Engineer: The binder covers a patch of strands, loops and helical residues on its target, a DUF7352 domain-containing protein.

The target sequence is: MKVFKYPLEVRSNVLTVPFGAQILSVGQQNGQLCLWALVEPDARDVQIEITVVGTGWDIKGSLADFVDGFLGTVQVGAFVWHVFDTTMGAPHE

The starting minibinder, 90 residues long, is: MYSRKTKEKAAELAFSFKRKGMSRLFRILRNFVYAMNGGEPYVEDFFELIKRDYSEEDAKELIEEASKREELKEVAEFLKEVLEELEADR

Structure prediction before any mutation:
Amino acid sequence: MKVFKYPLEVRSNVLTVPFGAQILSVGQQNGQLCLWALVEPDARDVQIEITVVGTGWDIKGSLADFVDGFLGTVQVGAFVWHVFDTTMGAPHE
Amino acid sequence: MYSRKTKEKAAELAFSFKRKGMSRLFRILRNFVYAMNGGEPYVEDFFELIKRDYSEEDAKELIEEASKREELKEVAEFLKEVLEELEADR
Repeated sequence: MKVFKYPLEVRSNVLTVPFGAQILSVGQQNGQLCLWALVEPDARDVQIEITVVGTGWDIKGSLADFVDGFLGTVQVGAFVWHVFDTTMGAPHE
Repeated sequence: MYSRKTKEKAAELAFSFKRKGMSRLFRILRNFVYAMNGGEPYVEDFFELIKRDYSEEDAKELIEEASKREELKEVAEFLKEVLEELEADR
């Protein structure tokens, strides 16, 4: 079992993570927005969706899905980013 | 292959567990939702996950909760298959 680090971009991210991954935290490292997860490295890959928005931005979608998926708020320099697991919402094809 | 409605209802149930502090059930069901995101769950993956990090009782509780909901009957049936493998491994 290991902690993996995943760099995040603003807006939409599709991350490939090992099955069974447990999201631990979001934060920044050297000005890079990141997500850390506890994983079994040899597990089958799955895809998760992470959405990053700034304070005051318009957000489309379900309020309840965003609230339930909230992972944290991270300050990176002059910017404040809000990070959500949006996998649990219904993706469109 | 599971429908979008099944995924949505599974996610809804998972978050209800989280809000109630039922973190073990939340984490197991969340992994089911992740597996349904552009793919499908495999019995072998859940067998290994539950054997390593959880218990047969967690699987039984999750089956009971999923069985209460018409839209999650397929999820309950999948988990029963996982439970059968866990019991056979004893």

Analyst: That patch offers hydrophobic side chains, F19, I48 and M88, among charged ones, R44, D68 and D85. Every structure and change in binding here is computed, not measured.

Engineer: Each step makes swaps in the incumbent, the best binder so far. Should I expect F to M at position 15 and N to I at position 31 to change binding?

Analyst: Predicted binding stays about level, so the incumbent remains. M15 still touches target D68 and M88. I31 keeps target F19 and G20 but loses a hydrogen bond to G20's backbone, which may be dispensable.

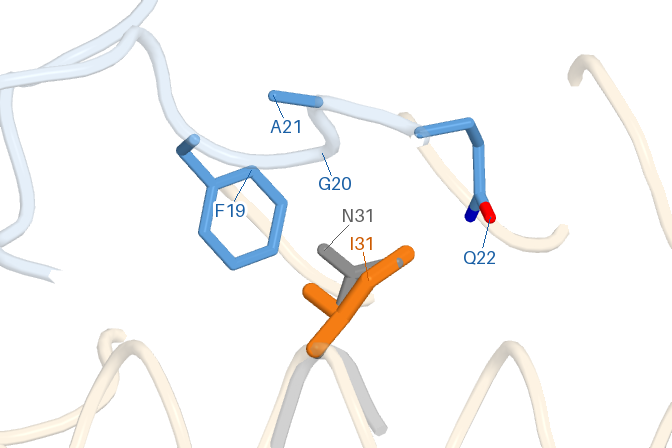
N to I at position 31 near target F19 and G20, with the old side chain gray, the new orange and target residues blue. Here and below, any dashes link polar atoms that lie close in one sampled model; only those that persist from model to model count as bonds in the text.

Engineer: Where does K to R at position 18, with D to A at position 45, land?

Analyst: Far below the incumbent, with no reliable pose predicted. Binder K18 only grazes target D68, whereas D45 forms a salt bridge with target R44, so losing that acid is the likelier cause.

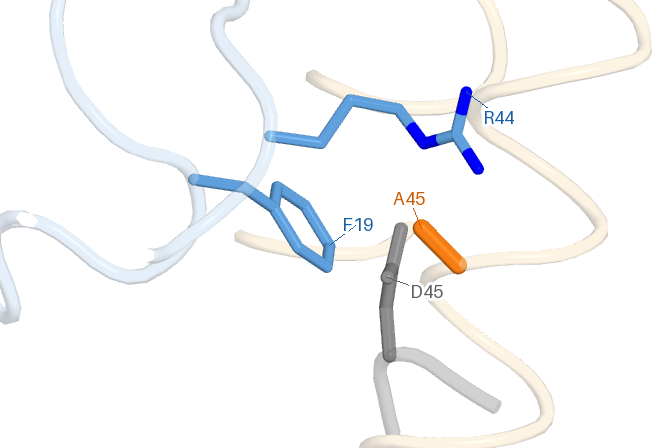
D to A at position 45, with target F19 and R44.

Engineer: What would you anticipate from K to R at position 7 and D to Y at position 45?

Analyst: A large predicted decline, and no dependable placement. Binder K7 ordinarily bonds to target T87's backbone. Tyrosine, bulky and neutral, cannot reproduce the charge pairing with target R44.

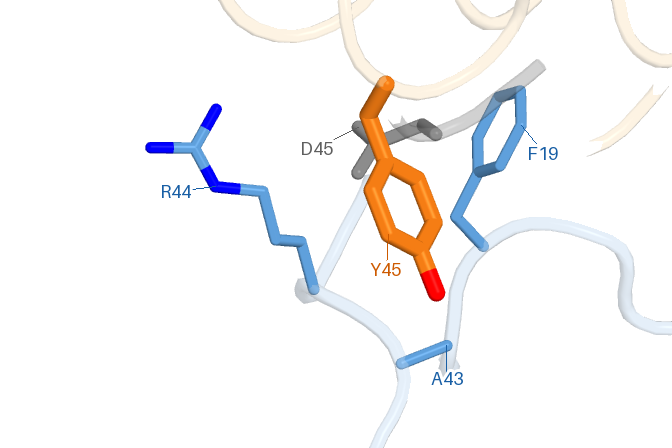
D to Y at position 45, beside target F19 and R44.

Engineer: Does K to R at position 7, with F to N at position 15, leave binding intact or change it?

Analyst: Predicted binding improves, and both swaps carry forward. In the first helix, R7 now just brushes target T87, while N15 stays against target D68 and hydrogen-bonds to M88's backbone. That polar contact may help, though neither swap is isolated.

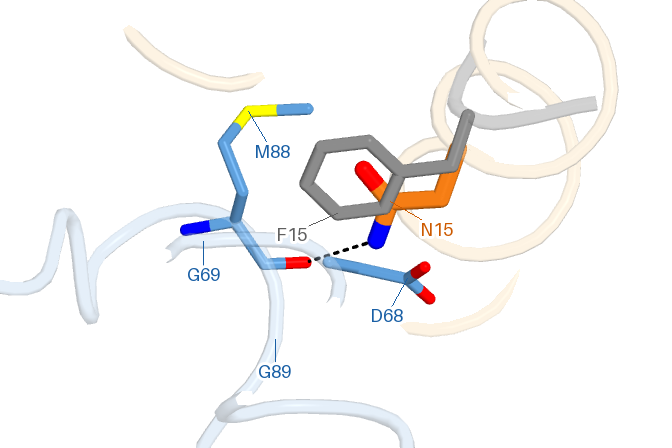
F to N at position 15, with target D68, G69 and M88.

Engineer: Where do R to H at position 4 and A to L at position 35 put the design?

Analyst: Far lower in the predictions. H4 loses a glancing contact with target P91. L35 settles against target F19 and V46, but binder Y34, N37 and D45 each lose contact, suggesting the extra bulk displaces its neighbours.

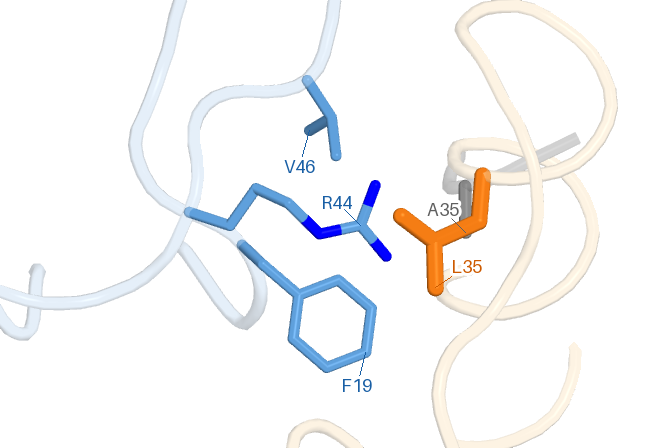
A to L at position 35, near target F19 and V46.

Engineer: What should follow from R to H at position 19 and Y to I at position 42?

Analyst: A predicted decline. In the binder's loop, I42 still rests on target R44. H19 replaces the salt bridge to target D68 with a hydrogen bond, plausibly a poorer match for an acid.

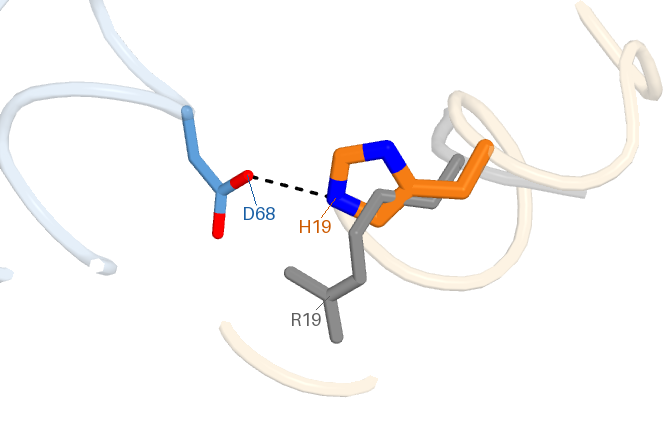
R to H at position 19, with target D68.

Engineer: Would N to S at position 31 and N to F at position 37 alter binding?

Analyst: For the better, as modelled, and both join the incumbent. These second-helix positions give up backbone hydrogen bonds to target G20 and Q47. S31 keeps target F19, while F37 spreads across target Q47, I48, E49 and T87. Broad aromatic packing probably outweighs the lost bonds.

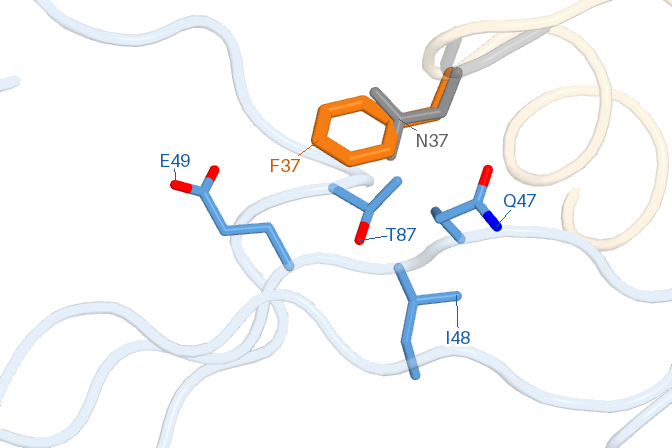
N to F at position 37, with target Q47, I48, E49 and T87.

Engineer: How does N to Y at position 15, with F to R at position 37, compare?

Analyst: It is predicted far below the incumbent. Y15 adds packing on target M88. R37 gains a salt bridge to target E49 and hydrogen bonds to T87 and H92, but leaves Q47 and I48. Those polar gains may not repay the lost packing.

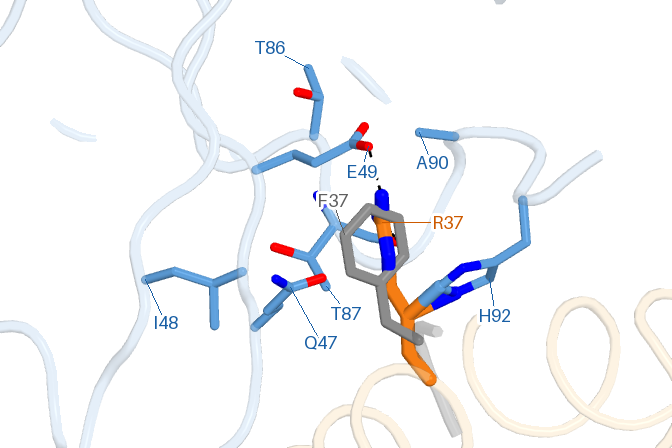
F to R at position 37, near target E49, T87 and H92.

Engineer: What do you expect from V to T at position 33 and F to V at position 37?

Analyst: A steep predicted drop. T33 brings a hydroxyl to the contact with target M88. V37 touches target T87 and H92 but seems too short to span Q47, I48 and E49.

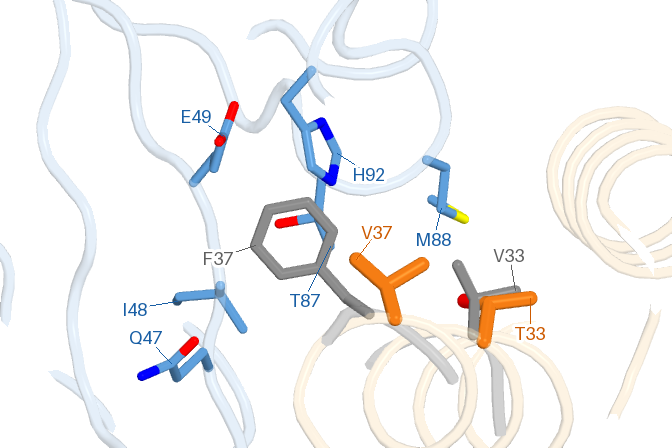
F to V at position 37 and V to T at position 33, with target I48, T87 and M88.

Engineer: Do R to A at position 27 and D to L at position 45 affect binding?

Analyst: The prediction is much worse, with no trustworthy pose. Alanine removes the long side chain lying against target Q22, and leucine approximates aspartate's shape without the charge that suits target R44.

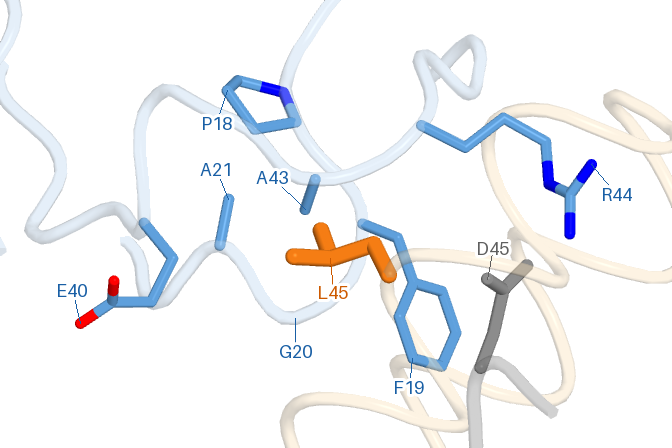
D to L at position 45, overlaid on the earlier pose, near target F19 and R44.

Engineer: Where does R to L at position 19, with V to Q at position 33, rank?

Analyst: Far below, and the modelled placement is uncertain. Leucine cannot pair with target D68, and glutamine puts a polar group where valine meets target M88. Either could be responsible.

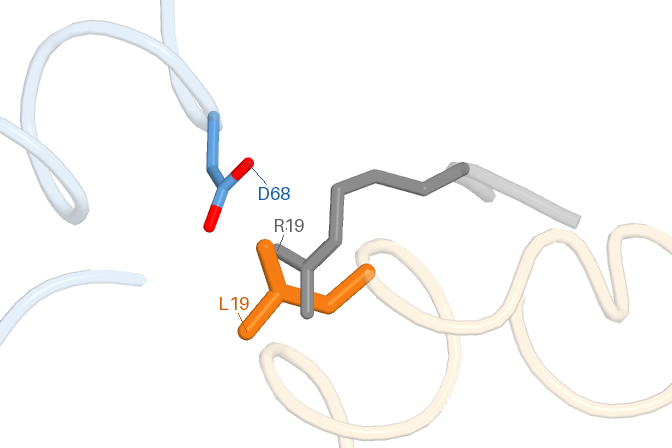
R to L at position 19, overlaid on the earlier pose, with target D68.

Engineer: What outcome goes with R to F at position 30 and F to L at position 46?

Analyst: A large computed decline, without a settled pose. Phenylalanine cannot supply R30's hydrogen bond to target Q22, and leucine removes an aromatic partner for target F19.

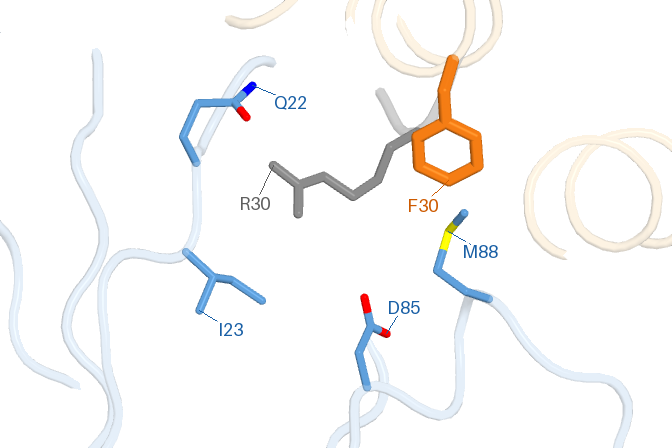
R to F at position 30, overlaid on the earlier pose, near target Q22 and M88.

Engineer: Should R to N at position 19 and Y to T at position 54 shift binding?

Analyst: Yes, sharply downward in the predictions. N19 scarcely reaches target D68, and T54 loses a faint contact with target Q22. Despite new polar contacts elsewhere, the missing D68 salt bridge looks costly.

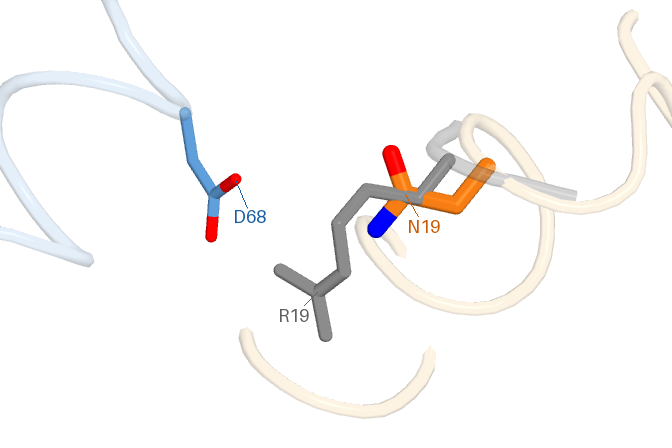
R to N at position 19, beside target D68.

Engineer: Where does A to I at position 11, with K to R at position 18, stand?

Analyst: Far beneath the incumbent, as computed. I11 still meets target M88, and R18 keeps a bond to target D68's backbone. Contacts with target T87 and E40 disappear elsewhere, but that hardly explains so large a fall.

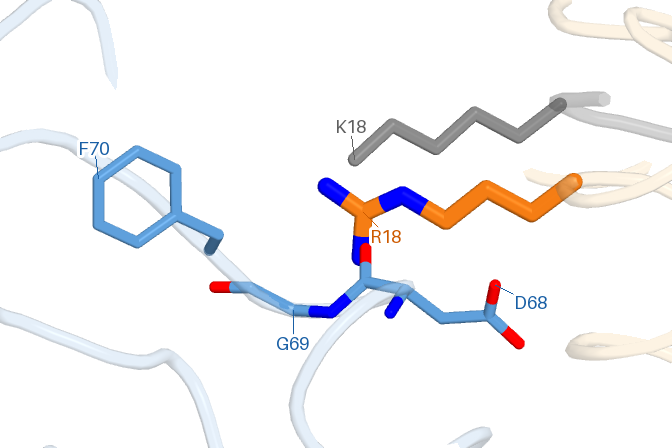
K to R at position 18, with target D68, G69 and F70.

Engineer: What would E to R at position 8 and Y to I at position 42 bring?

Analyst: A predicted improvement, so both are kept. Position 8 has no steady target contact either way, and I42 lies against target R44 as tyrosine does. The contacts leave the gain unexplained.

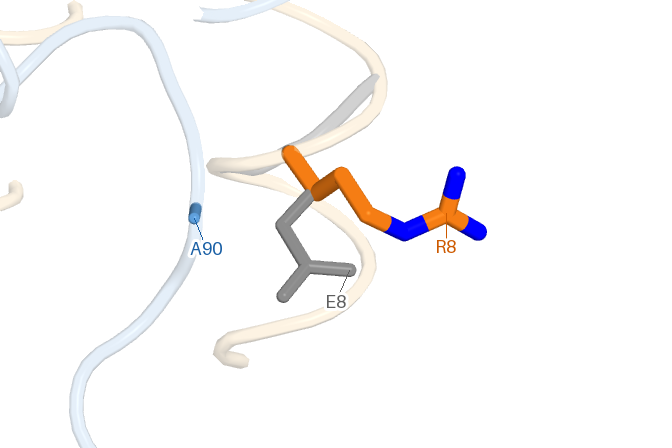
E to R at position 8, with target A90.

Engineer: Does binding move with A to Q at position 11 and F to W at position 37?

Analyst: It is predicted to worsen. Q11 stays on target M88, and W37 adds target V14 and M88 to phenylalanine's contacts. Crowding around M88 is one possible reason.

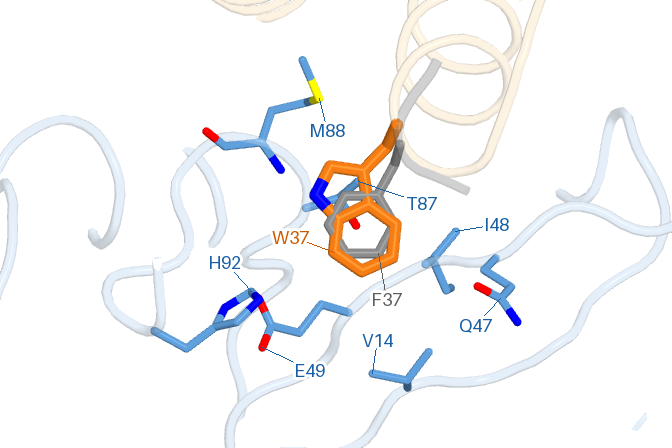
F to W at position 37, among target V14, I48, T87 and M88.

Engineer: How does R to I at position 30, with I to W at position 42, place?

Analyst: Below the incumbent in predicted binding. W42 retains target R44. I30 keeps target M88 but forfeits the hydrogen bond to target Q22, which may be the cost.

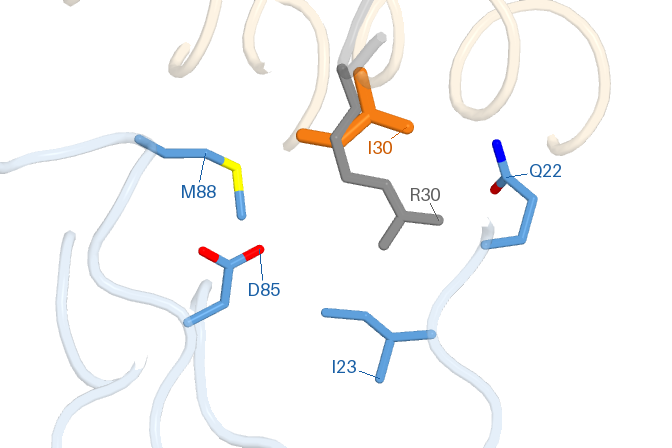
R to I at position 30, near target Q22 and M88.

Engineer: What is the forecast for R to K at position 7 and F to I at position 46?

Analyst: A predicted decline. K7 loses light contacts with target T87 and P91, while I46 still touches target F19. Binder F37 comes off target Q47, I48 and E49, suggesting an indirect effect on the fit.

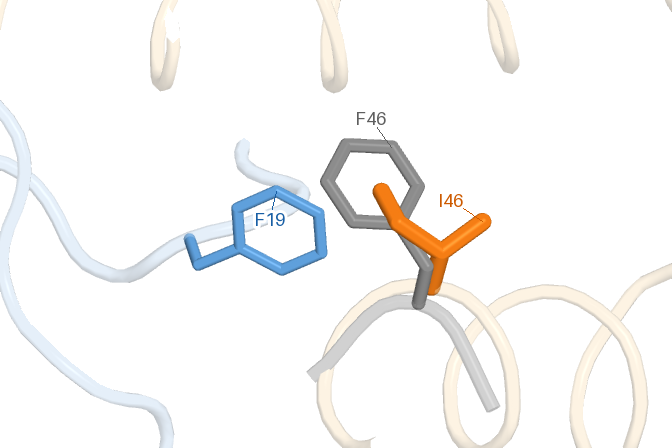
F to I at position 46, with target F19.

Engineer: Would Y to W at position 34 and D to W at position 45 preserve binding or change it?

Analyst: Predicted binding is far worse, with no convincing pose. The swaps remove both the hydroxyl suited to target D85 and the acid paired with target R44, while adding bulk.

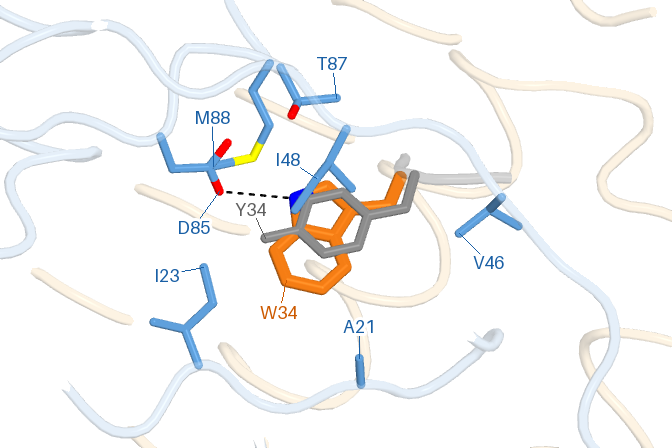
Y to W at position 34, among target I48, D85, T87 and M88.

Engineer: Which design comes out best overall?

Analyst: The one carrying R7, R8, N15, S31, F37 and I42. Its predicted binding is far better than the start's, and its interface is confidently modelled.

Its sequence is: MYSRKTRRKAAELANSFKRKGMSRLFRILRSFVYAMFGGEPIVEDFFELIKRDYSEEDAKELIEEASKREELKEVAEFLKEVLEELEADR

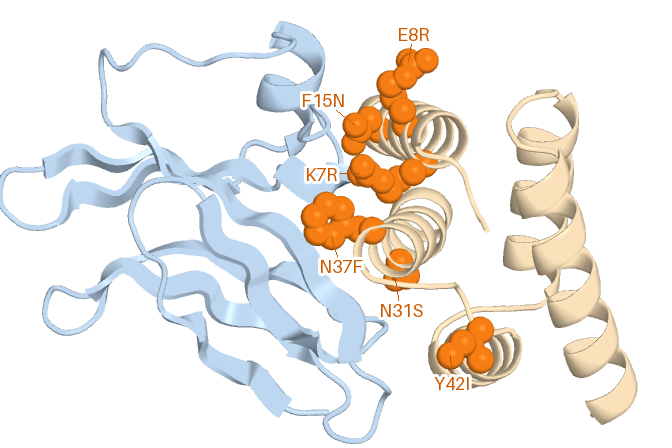
The final complex, with the target pale blue, the binder pale orange and side chains differing from the start as orange spheres.

Engineer: What does this target want from a binder?

Analyst: The predictions favor aromatic packing supported by matched charges. On the binder, that means phenylalanine at 37 across target Q47 to E49, tyrosine at 34 bonding to target D85, and phenylalanine at 46 against target F19. They favor aspartate at 45 for target R44, arginine at 19 for target D68, and arginine at 30 for target Q22. Binder positions 11 and 33 suit compact nonpolar residues beside target M88, while 15 and 31 accommodate small polar ones.

Because the swaps come in pairs, these preferences are inferences. Still, the predictions argue against removing the charges at binder positions 19 and 45, enlarging 11 or 35, or exchanging F37 for something smaller, larger or charged.